# Reading the interface of a minibinder against a CopG domain protein

The target is a ribbon-helix-helix protein CopG domain-containing protein: MPAPTALISIRLSEEQIMSLDQRVGTDGLRNRSDVVREAVRRFLSTTDISSKTFELKIGADLSRTLHRFCALRGQDFASVLQSGARLYMEKEITASNNLDKAIEARLEDVASQQDDDSLTP

The starting binder has 91 residues: SDDEFEALQSMSLDDLLRFLQQLLAVLRRNGFKVEIDDDFDDDEPEIYLAITASGTVIIRFGPKPPVEESEETERMFMRLFRIALRDFLNQ

Co-folded model of the target and the binder:
């Protein structure tokens, strides 16, 4: 098991522990850990239903910069990455469209002695 | 803050488990891999979320694992934790 570098603990109240114990023995749940494990397992099984989740490795420098940026702006990492990805794809689509227009302009010159109203702006 | 920890302890178990699920969703969207640790001690009254340098979140119901500190990882985790809790309480 990899060594942890950060830890958060959630201490359960006596009422929460009593509620866990009431669930033990139901639905095949053998102990307190099974109750928590089932809740996490249900989450893991449902996250692929409506949206896609990707796991990405981000280099240390970019991760550090993203962390600072998000902390300063109160913005989460997913929001920043989604915006950046949209911006990049729009830029690349625009560049590809400019190349396609240049190609179509050459084809238009060749076809100018014929009907050629097939190009759009 | 003490208000945030008090809110966690005043929740029903169902709400706490739902919050845990929402927190894990936020962590996964931010690049953490979530795994469940099989090494449990059911007598411990604590759920630990342990984060490794490789970005893996491991969920354990006791005992407390030893920790090698990383300020960057801890700050990001606490930031995401506070966002998730605030969002959950405002639903």
């Amino acid at each position: 098991m990899p060594a942890p570098t950060a830890l958060i603990s959630i201490r359960l109240s006596e009422e929460q522990i009593m509620s866990l114990d009431q669930r033990v023995g139901t639905d095949g749940l053998r102990n307190r850990s099974d109750v928590v494990r089932e809740a996490v397992r249900r989450f893991l099984s449902t996250t692929d239903i409506s949206s896609k989740t990707f796991e990405l490795k981000i280099g240390a420098d970019l991760s550090r910069t993203l962390h600072r940026f998000c902390a300063l702006r109160g913005q989460d990492f997913a929001s920043v990455l989604q915006s950046g990805a949209r911006l990049y794809m729009e830029k690349e689509i625009t560049a590809s469209n400019n190349l396609d227009k240049a190609i179509e302009a050459r084809l238009e010159d060749v076809a100018s002695q014929q009907d050629d109203d097939s190009l759009t702006p | 803050s003490d208000d945030e920890f008090e809110a966690l302890q005043s929740m029903s178990l169902d709400d706490l488990l739902r919050f845990l699920q929402q927190l894990l969703a936020v962590l996964r969207r931010n690049g953490f891999k979530v795994e469940i640790d099989d090494d449990f001690d059911d007598d411990e009254p604590e759920i630990y979320l342990a984060i490794t340098a490789s970005g893996t979140v491991i969920i354990r119901f006791g005992p407390k694992p030893p920790v090698e500190e990383s300020e960057e990882t801890e700050r990001m985790f606490m930031r995401l934790f506070r966002i998730a809790l605030r969002d959950f309480l405002n639903q």

The site includes a target strand, T5 to I10, which pairs with the binder's second strand. Nearby target helices offer hydrophobic L20, V36, V40 and F43, bordered by positively charged R23, R32 and R37.

Every structure here, and every gain, loss or tie, is computed rather than measured. Each variant is built on the best design so far, called the reference. Mutated residues belong to the binder, and the partners they touch belong to the target.

## 1. F40W, A53S, E68P

F40 rests against target S33 and R37, A53 grazes A3 and T5, and E68 shares a backbone hydrogen bond with P4. Which is predicted to bind more tightly, variant or reference?

Neither; they look equivalent. The binder shifts and W40 finds no lasting partner. P68 loses the backbone bond but packs against target T5 and A6, which may compensate.

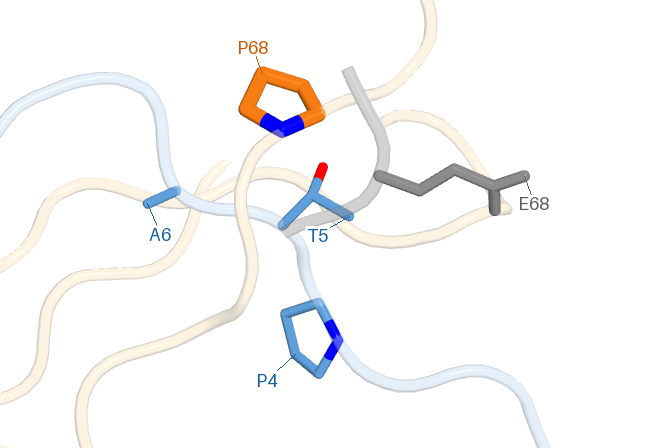
E68P beside target P4, T5 and A6, with the old side chain gray, the new one orange and target residues blue. These views use one predicted model apiece and draw its polar contacts as dashes; the description keeps to bonds found in a majority of the models.

## 2. I51L, E69I, M76R

I51 pairs with the backbone of target T5 and A6, E69 brushes T5, and M76 has no regular partner. Would predicted binding suffer with these mutations?

Yes, it would. Although I69 reaches target A6, the binder shifts and L51 stops hydrogen bonding to T5, suggesting that the strand pairing frays.

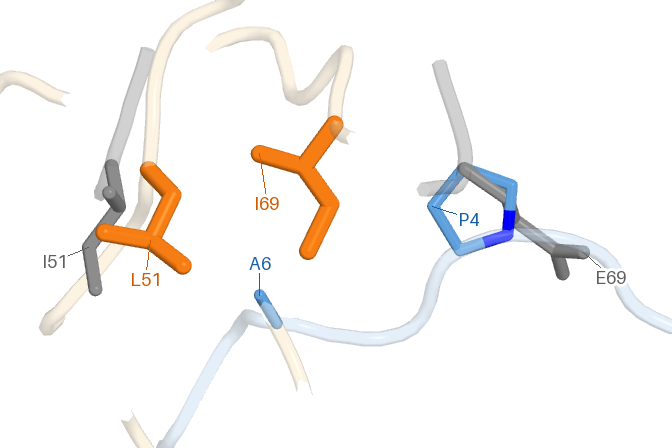
I51L and E69I near target P4 and A6, with the old binder overlaid on the new pose.

## 3. I47T, I51M, A53V

I47 pairs with target I10 and touches V36, I51 pairs with T5 and A6, and A53 is peripheral. In the model, does this variant tighten or loosen the complex?

It loosens it greatly, leaving no reliable placement. Polar threonine may suit the hydrophobic surface at target V36 poorly, though the other mutations could contribute.

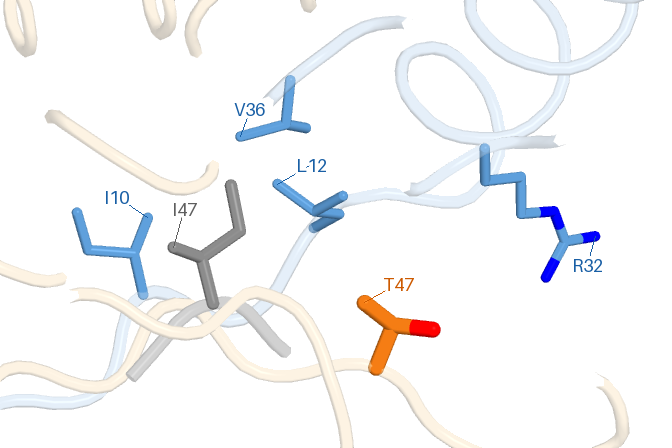
I47T overlaid on the reference pose, beside target I10, L12, R32 and V36.

## 4. I36E, E46K, E74H

I36 lies against target R37 and V40, E46 forms a salt bridge with R11, and E74 skims A6. Is this a predicted gain-of-affinity variant?

No, computed affinity is essentially unchanged. K46 keeps its packing but loses the salt bridge, while E36 forms one with target R41. The changes may offset each other.

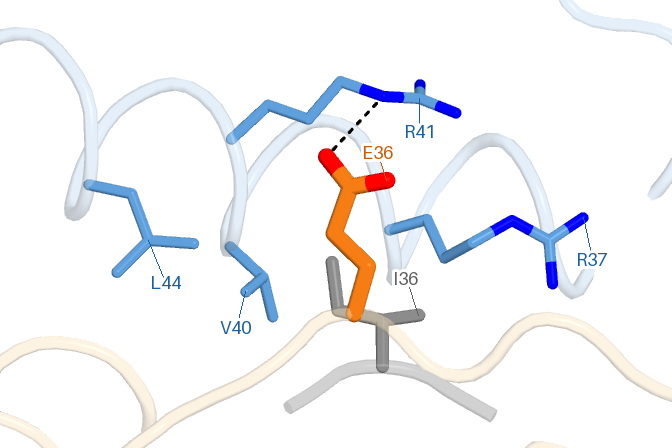
I36E among target R37, V40, R41 and L44.

## 5. N30W, A50I, E74W

N30 makes no consistent contact, A50 sits on target P4, and E74 grazes A6. Would this variant be expected to bind less well than the reference?

No, about as well. W30 reaches target M89 and I93, and W74 meets I8, but I50 leaves P4 and binder F81 loses I8. The new packing may merely replace the old.

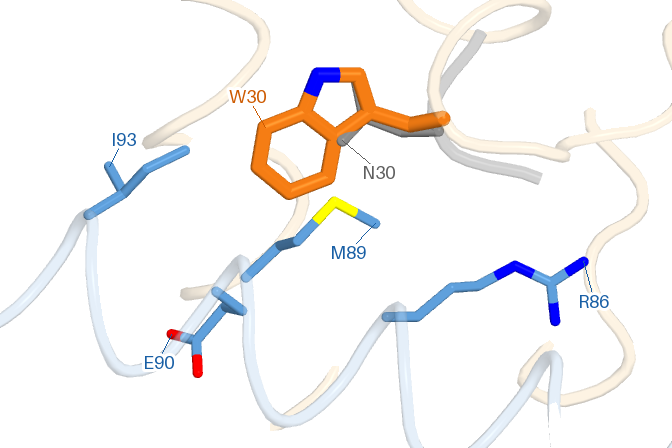
N30W near target R86, M89, E90 and I93, with the old binder overlaid.

## 6. L8W, A53E, P66R

The backbone of L8 hydrogen bonds to target Q16, while A53 and P66 brush the target's N-terminal stretch. Which binds more tightly in the model, variant or reference?

The reference does. Yet W8 keeps its bond and adds packing along target I8 to I10, and E53 settles against T5. Binder D42 loses its bond to target N31, but so did the neutral variants, so the contacts leave this unexplained.

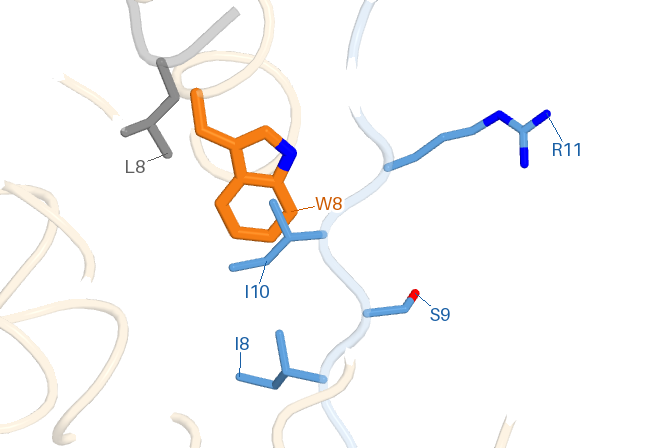
L8W alongside target I8, S9, I10 and R11.

## 7. L17F, D42P, P45N

L17 touches target V36 and A39, D42 hydrogen bonds with N31, R32 and S33, and P45 pairs with the L12 backbone. If these mutations were made, would modelled binding suffer?

Yes. F17 adds target V35 and N45 bonds to R11, but P42 only skims R32. Proline has neither a carboxylate nor a backbone NH, and the lost polar network may outweigh those additions.

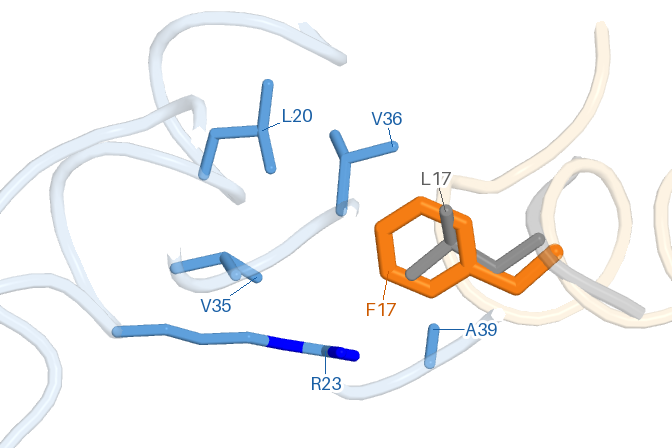
L17F among target L20, R23, V35, V36 and A39.

## 8. Q21P, E69A, M76E

Q21 bonds to the backbone of target A39 and leans on F43; E69 and M76 make little or no contact. Does the computed complex tighten or loosen?

It loosens, and the binder's position becomes uncertain. A proline inside the binder's second helix plausibly distorts it, although Q21P is not tested alone.

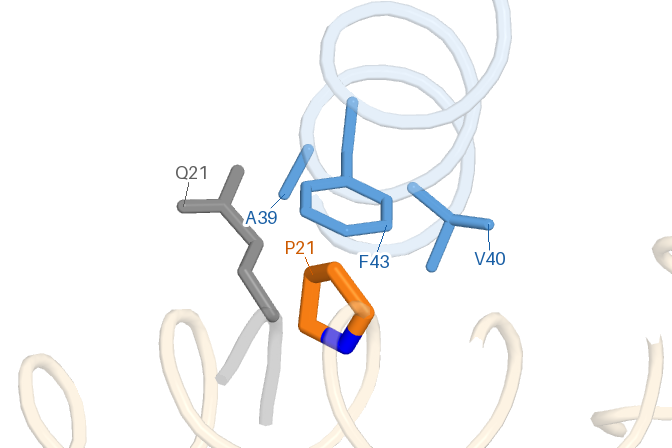
Q21P beside target A39, V40 and F43.

## 9. M11F, F40W, P45G

M11 and P45 make backbone hydrogen bonds to target Q16 and L12 respectively, and F40 touches S33 and R37. Do these mutations bring a predicted gain in affinity?

Yes, computed affinity improves, and all three carry forward in the new reference. F11 keeps its bond, G45 disengages, and W40 bonds through its backbone to target R37. Binder D41 gains a salt bridge to that arginine, though it also nears negatively charged target D34. Glycine's flexibility may let the loop rearrange, but no mutation earns sole credit.

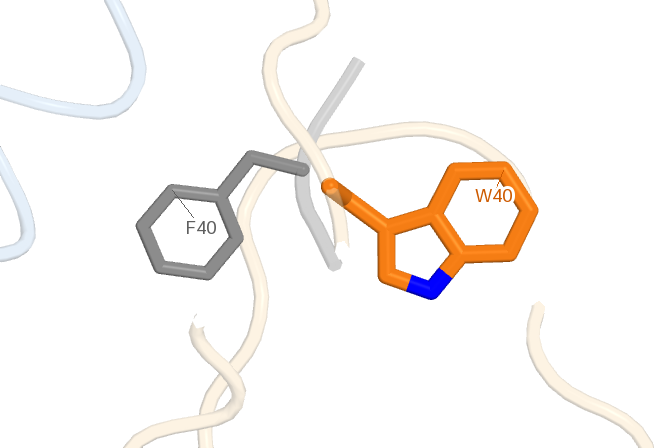
F40W with the old binder overlaid on the new pose, and no target residue close enough to draw.

## 10. Y48W, T52L, F61T

Y48 covers target L7 and S9, T52 skims A3 to T5, and F61 nestles among L12, L20, R32, S33 and V36. Is this variant predicted to bind less well?

Yes, less well. L52 packs against target P4, but W48 loses L7 and T61 holds no lasting contact. Threonine is probably too small and polar to replace the phenyl ring.

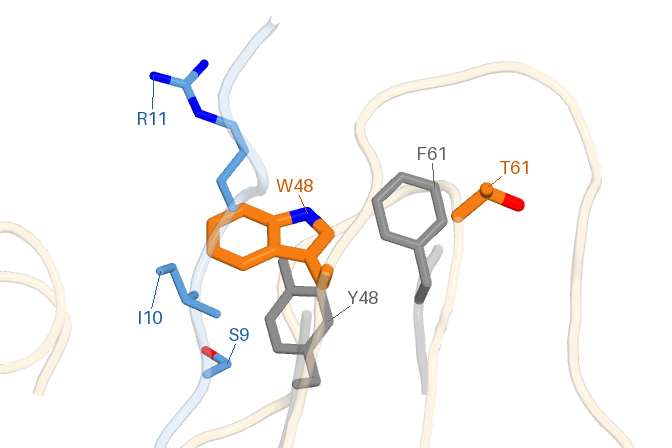
F61T and Y48W with target S9, I10 and R11, and the old binder overlaid.

## 11. F5L, L17P, I36Y

F5 touches target I8, L17 meets A39, and I36 lies along R37, V40, R41 and L44. Between variant and reference, which has the tighter predicted binding?

The reference, by a wide margin; the variant cannot be placed reliably. Another proline in the binder's second helix is a likely culprit, though the bulky tyrosine could also interfere.

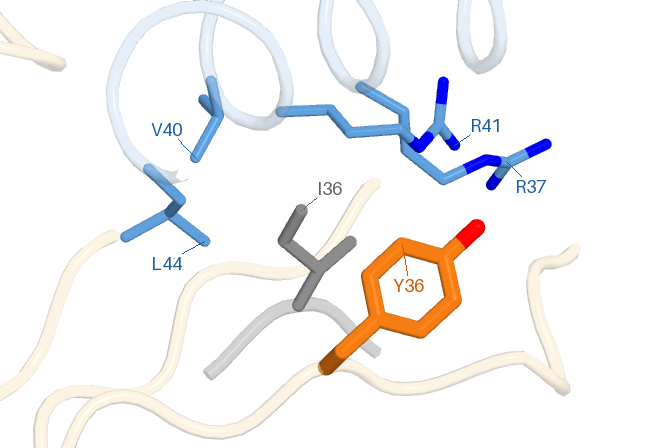
I36Y overlaid on the reference pose, beside target R37, V40, R41 and L44.

## 12. L13S, E74W, N90W

L13 rests on target S19 and L20, E74 brushes A6 and I8, and N90 has no regular partner. Would these mutations hurt predicted binding?

Yes, severely, and no dependable binding mode emerges. E74W appeared in a neutral variant earlier, so lost hydrophobic packing at binder L13 is a stronger suspect, though N90W is not cleared.

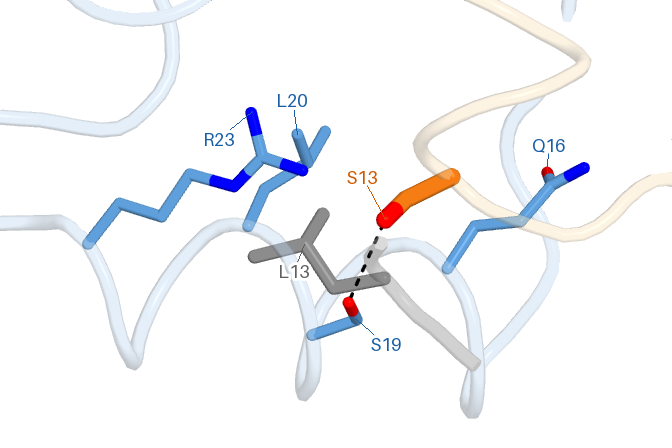
L13S near target Q16, S19, L20 and R23.

## 13. L24M, Y48V, R79H

L24 contacts target V40 and F43, Y48 covers L7 and S9, and R79 makes no consistent contact. Does this variant tighten or loosen the modelled complex?

It loosens it. M24 keeps the same partners, but V48 only grazes the target strand. Both replacements tried for Y48 lose target L7, hinting that tyrosine's shape matters.

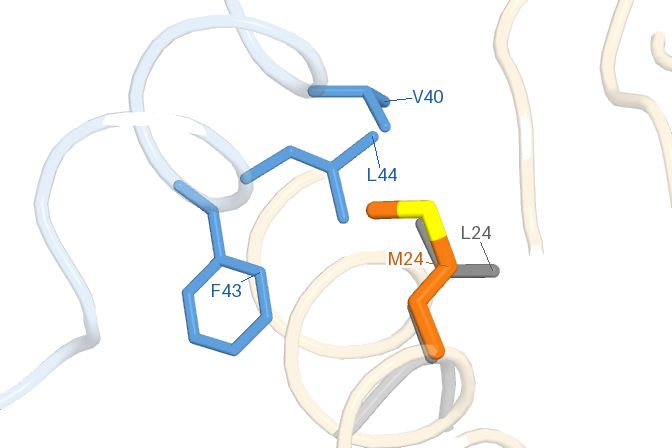
L24M beside target V40, F43 and L44, with the old binder overlaid.

## 14. A50I, V67H, F77H

A50 sits on target P4, V67 spans P4 to L7, and F77 touches I8. Is this a gain-of-affinity variant in the model?

Yes, predicted affinity improves, and all three mutations join the reference. I50 and H67 each pack against target P4 and L7, H77 moves to A6, and binder F81 picks up target I8. Fuller coverage of L7 may help, but A50I also appeared in a neutral variant, so context probably matters.

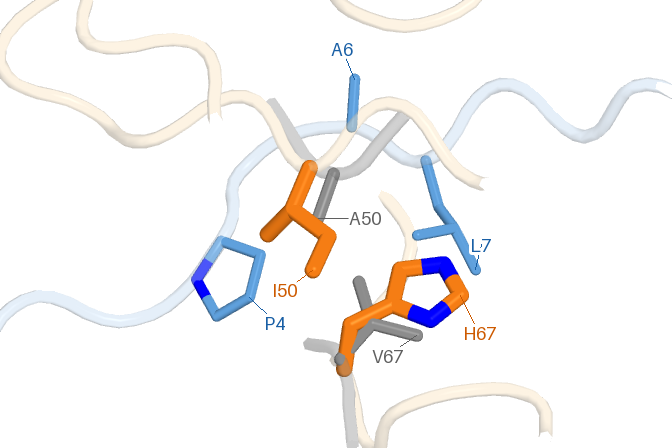
V67H and A50I around target P4, A6 and L7, with the old binder overlaid.

## 15. D38P, I51L, E68P

D38 forms salt bridges with target R37 and R41, I51 pairs with T5 and A6, and E68 brushes P4 and T5. Would this variant be expected to bind less well?

Yes, far less well. L51 keeps its pairing and P68 adds packing, but the binder shifts, P38 loses the salt bridges, and binder D41 parts from target R30. Disruption of the acidic loop is a plausible cause.

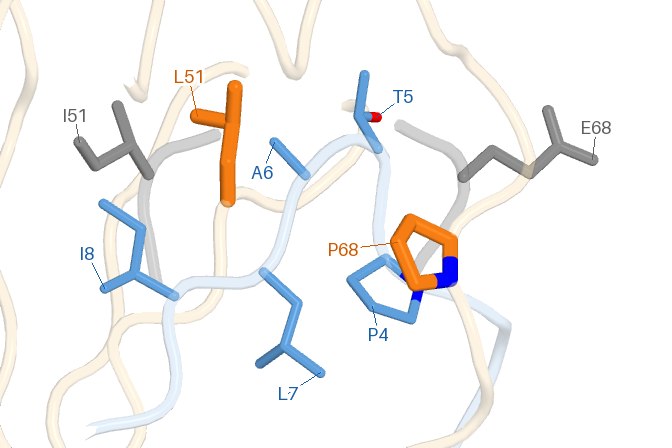
I51L and E68P along target P4 to I8.

## 16. Q21E, E44G, E68P

Q21 bonds to the backbone of target A39 and touches F43, while E44 skims R32 and E68 skims P4 and T5. Which is predicted to hold the target more tightly, variant or reference?

The reference, by far. G44 stays peripheral and P68 meets target P4, while E21 keeps F43 but loses the A39 bond. Glutamate cannot donate a hydrogen bond to a backbone carbonyl as glutamine can, which may explain part of the loss.

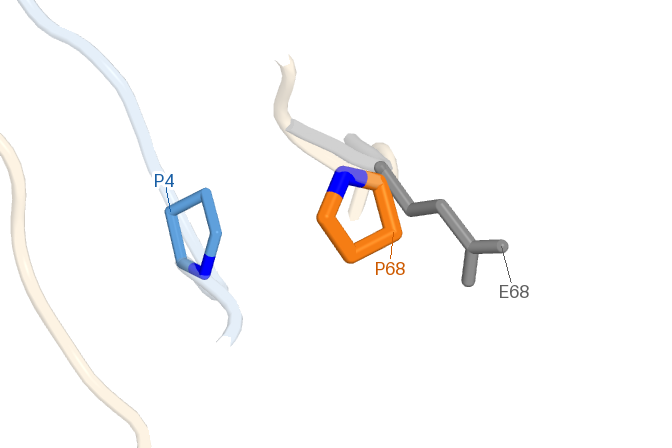
E68P beside target P4, with the old binder overlaid.

## 17. L8N, W40Q, D41T

L8 touches target I10 and bonds to Q16, W40 bonds to R37, and D41 forms salt bridges with R30 and R37. Would computed binding suffer?

Yes, greatly, with no trustworthy placement left. Removing the charge at D41 and the hydrophobic side chain at L8 could both contribute.

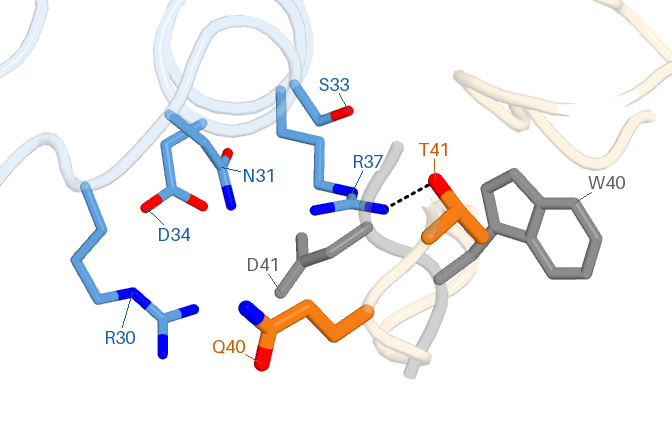
D41T and W40Q near target R30, N31, S33, D34 and R37.

## What this target wants

The best design is variant 14, carrying M11F, F40W, P45G, A50I, V67H and F77H. It is predicted to bind far better than the start, with moderate confidence in the modelled interface.

Its sequence is: SDDEFEALQSFSLDDLLRFLQQLLAVLRRNGFKVEIDDDWDDDEGEIYLIITASGTVIIRFGPKPPHEESEETERMHMRLFRIALRDFLNQ

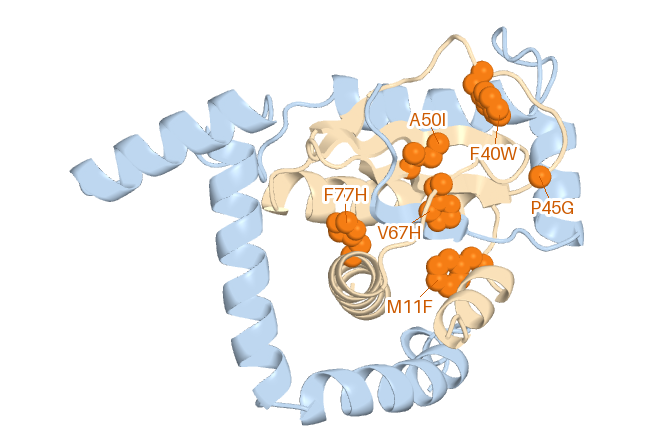
The final complex, with the target pale blue, the binder pale orange and mutated side chains as orange spheres.

Because mutations came in groups, these preferences are inferences. The predictions favor a binder strand whose I47, L49 and I51 pair with the target backbone between T5 and I10, with Y48 and a hydrophobic residue at 50 covering target L7.

Against the target helices, they favor hydrophobic side chains at binder positions 13, 17 and 24, an aromatic ring at 61, and a hydrogen bond donor at 21. Target R30, R37 and R41 are well matched by acidic binder residues at 38 and 41, perhaps helped by glycine at 45.

The predictions argue against proline in the binder's second helix or at 38 and 42, and against small polar residues at 13, 47 and 61. Extra bulk at the rim can add contacts without improving predicted binding.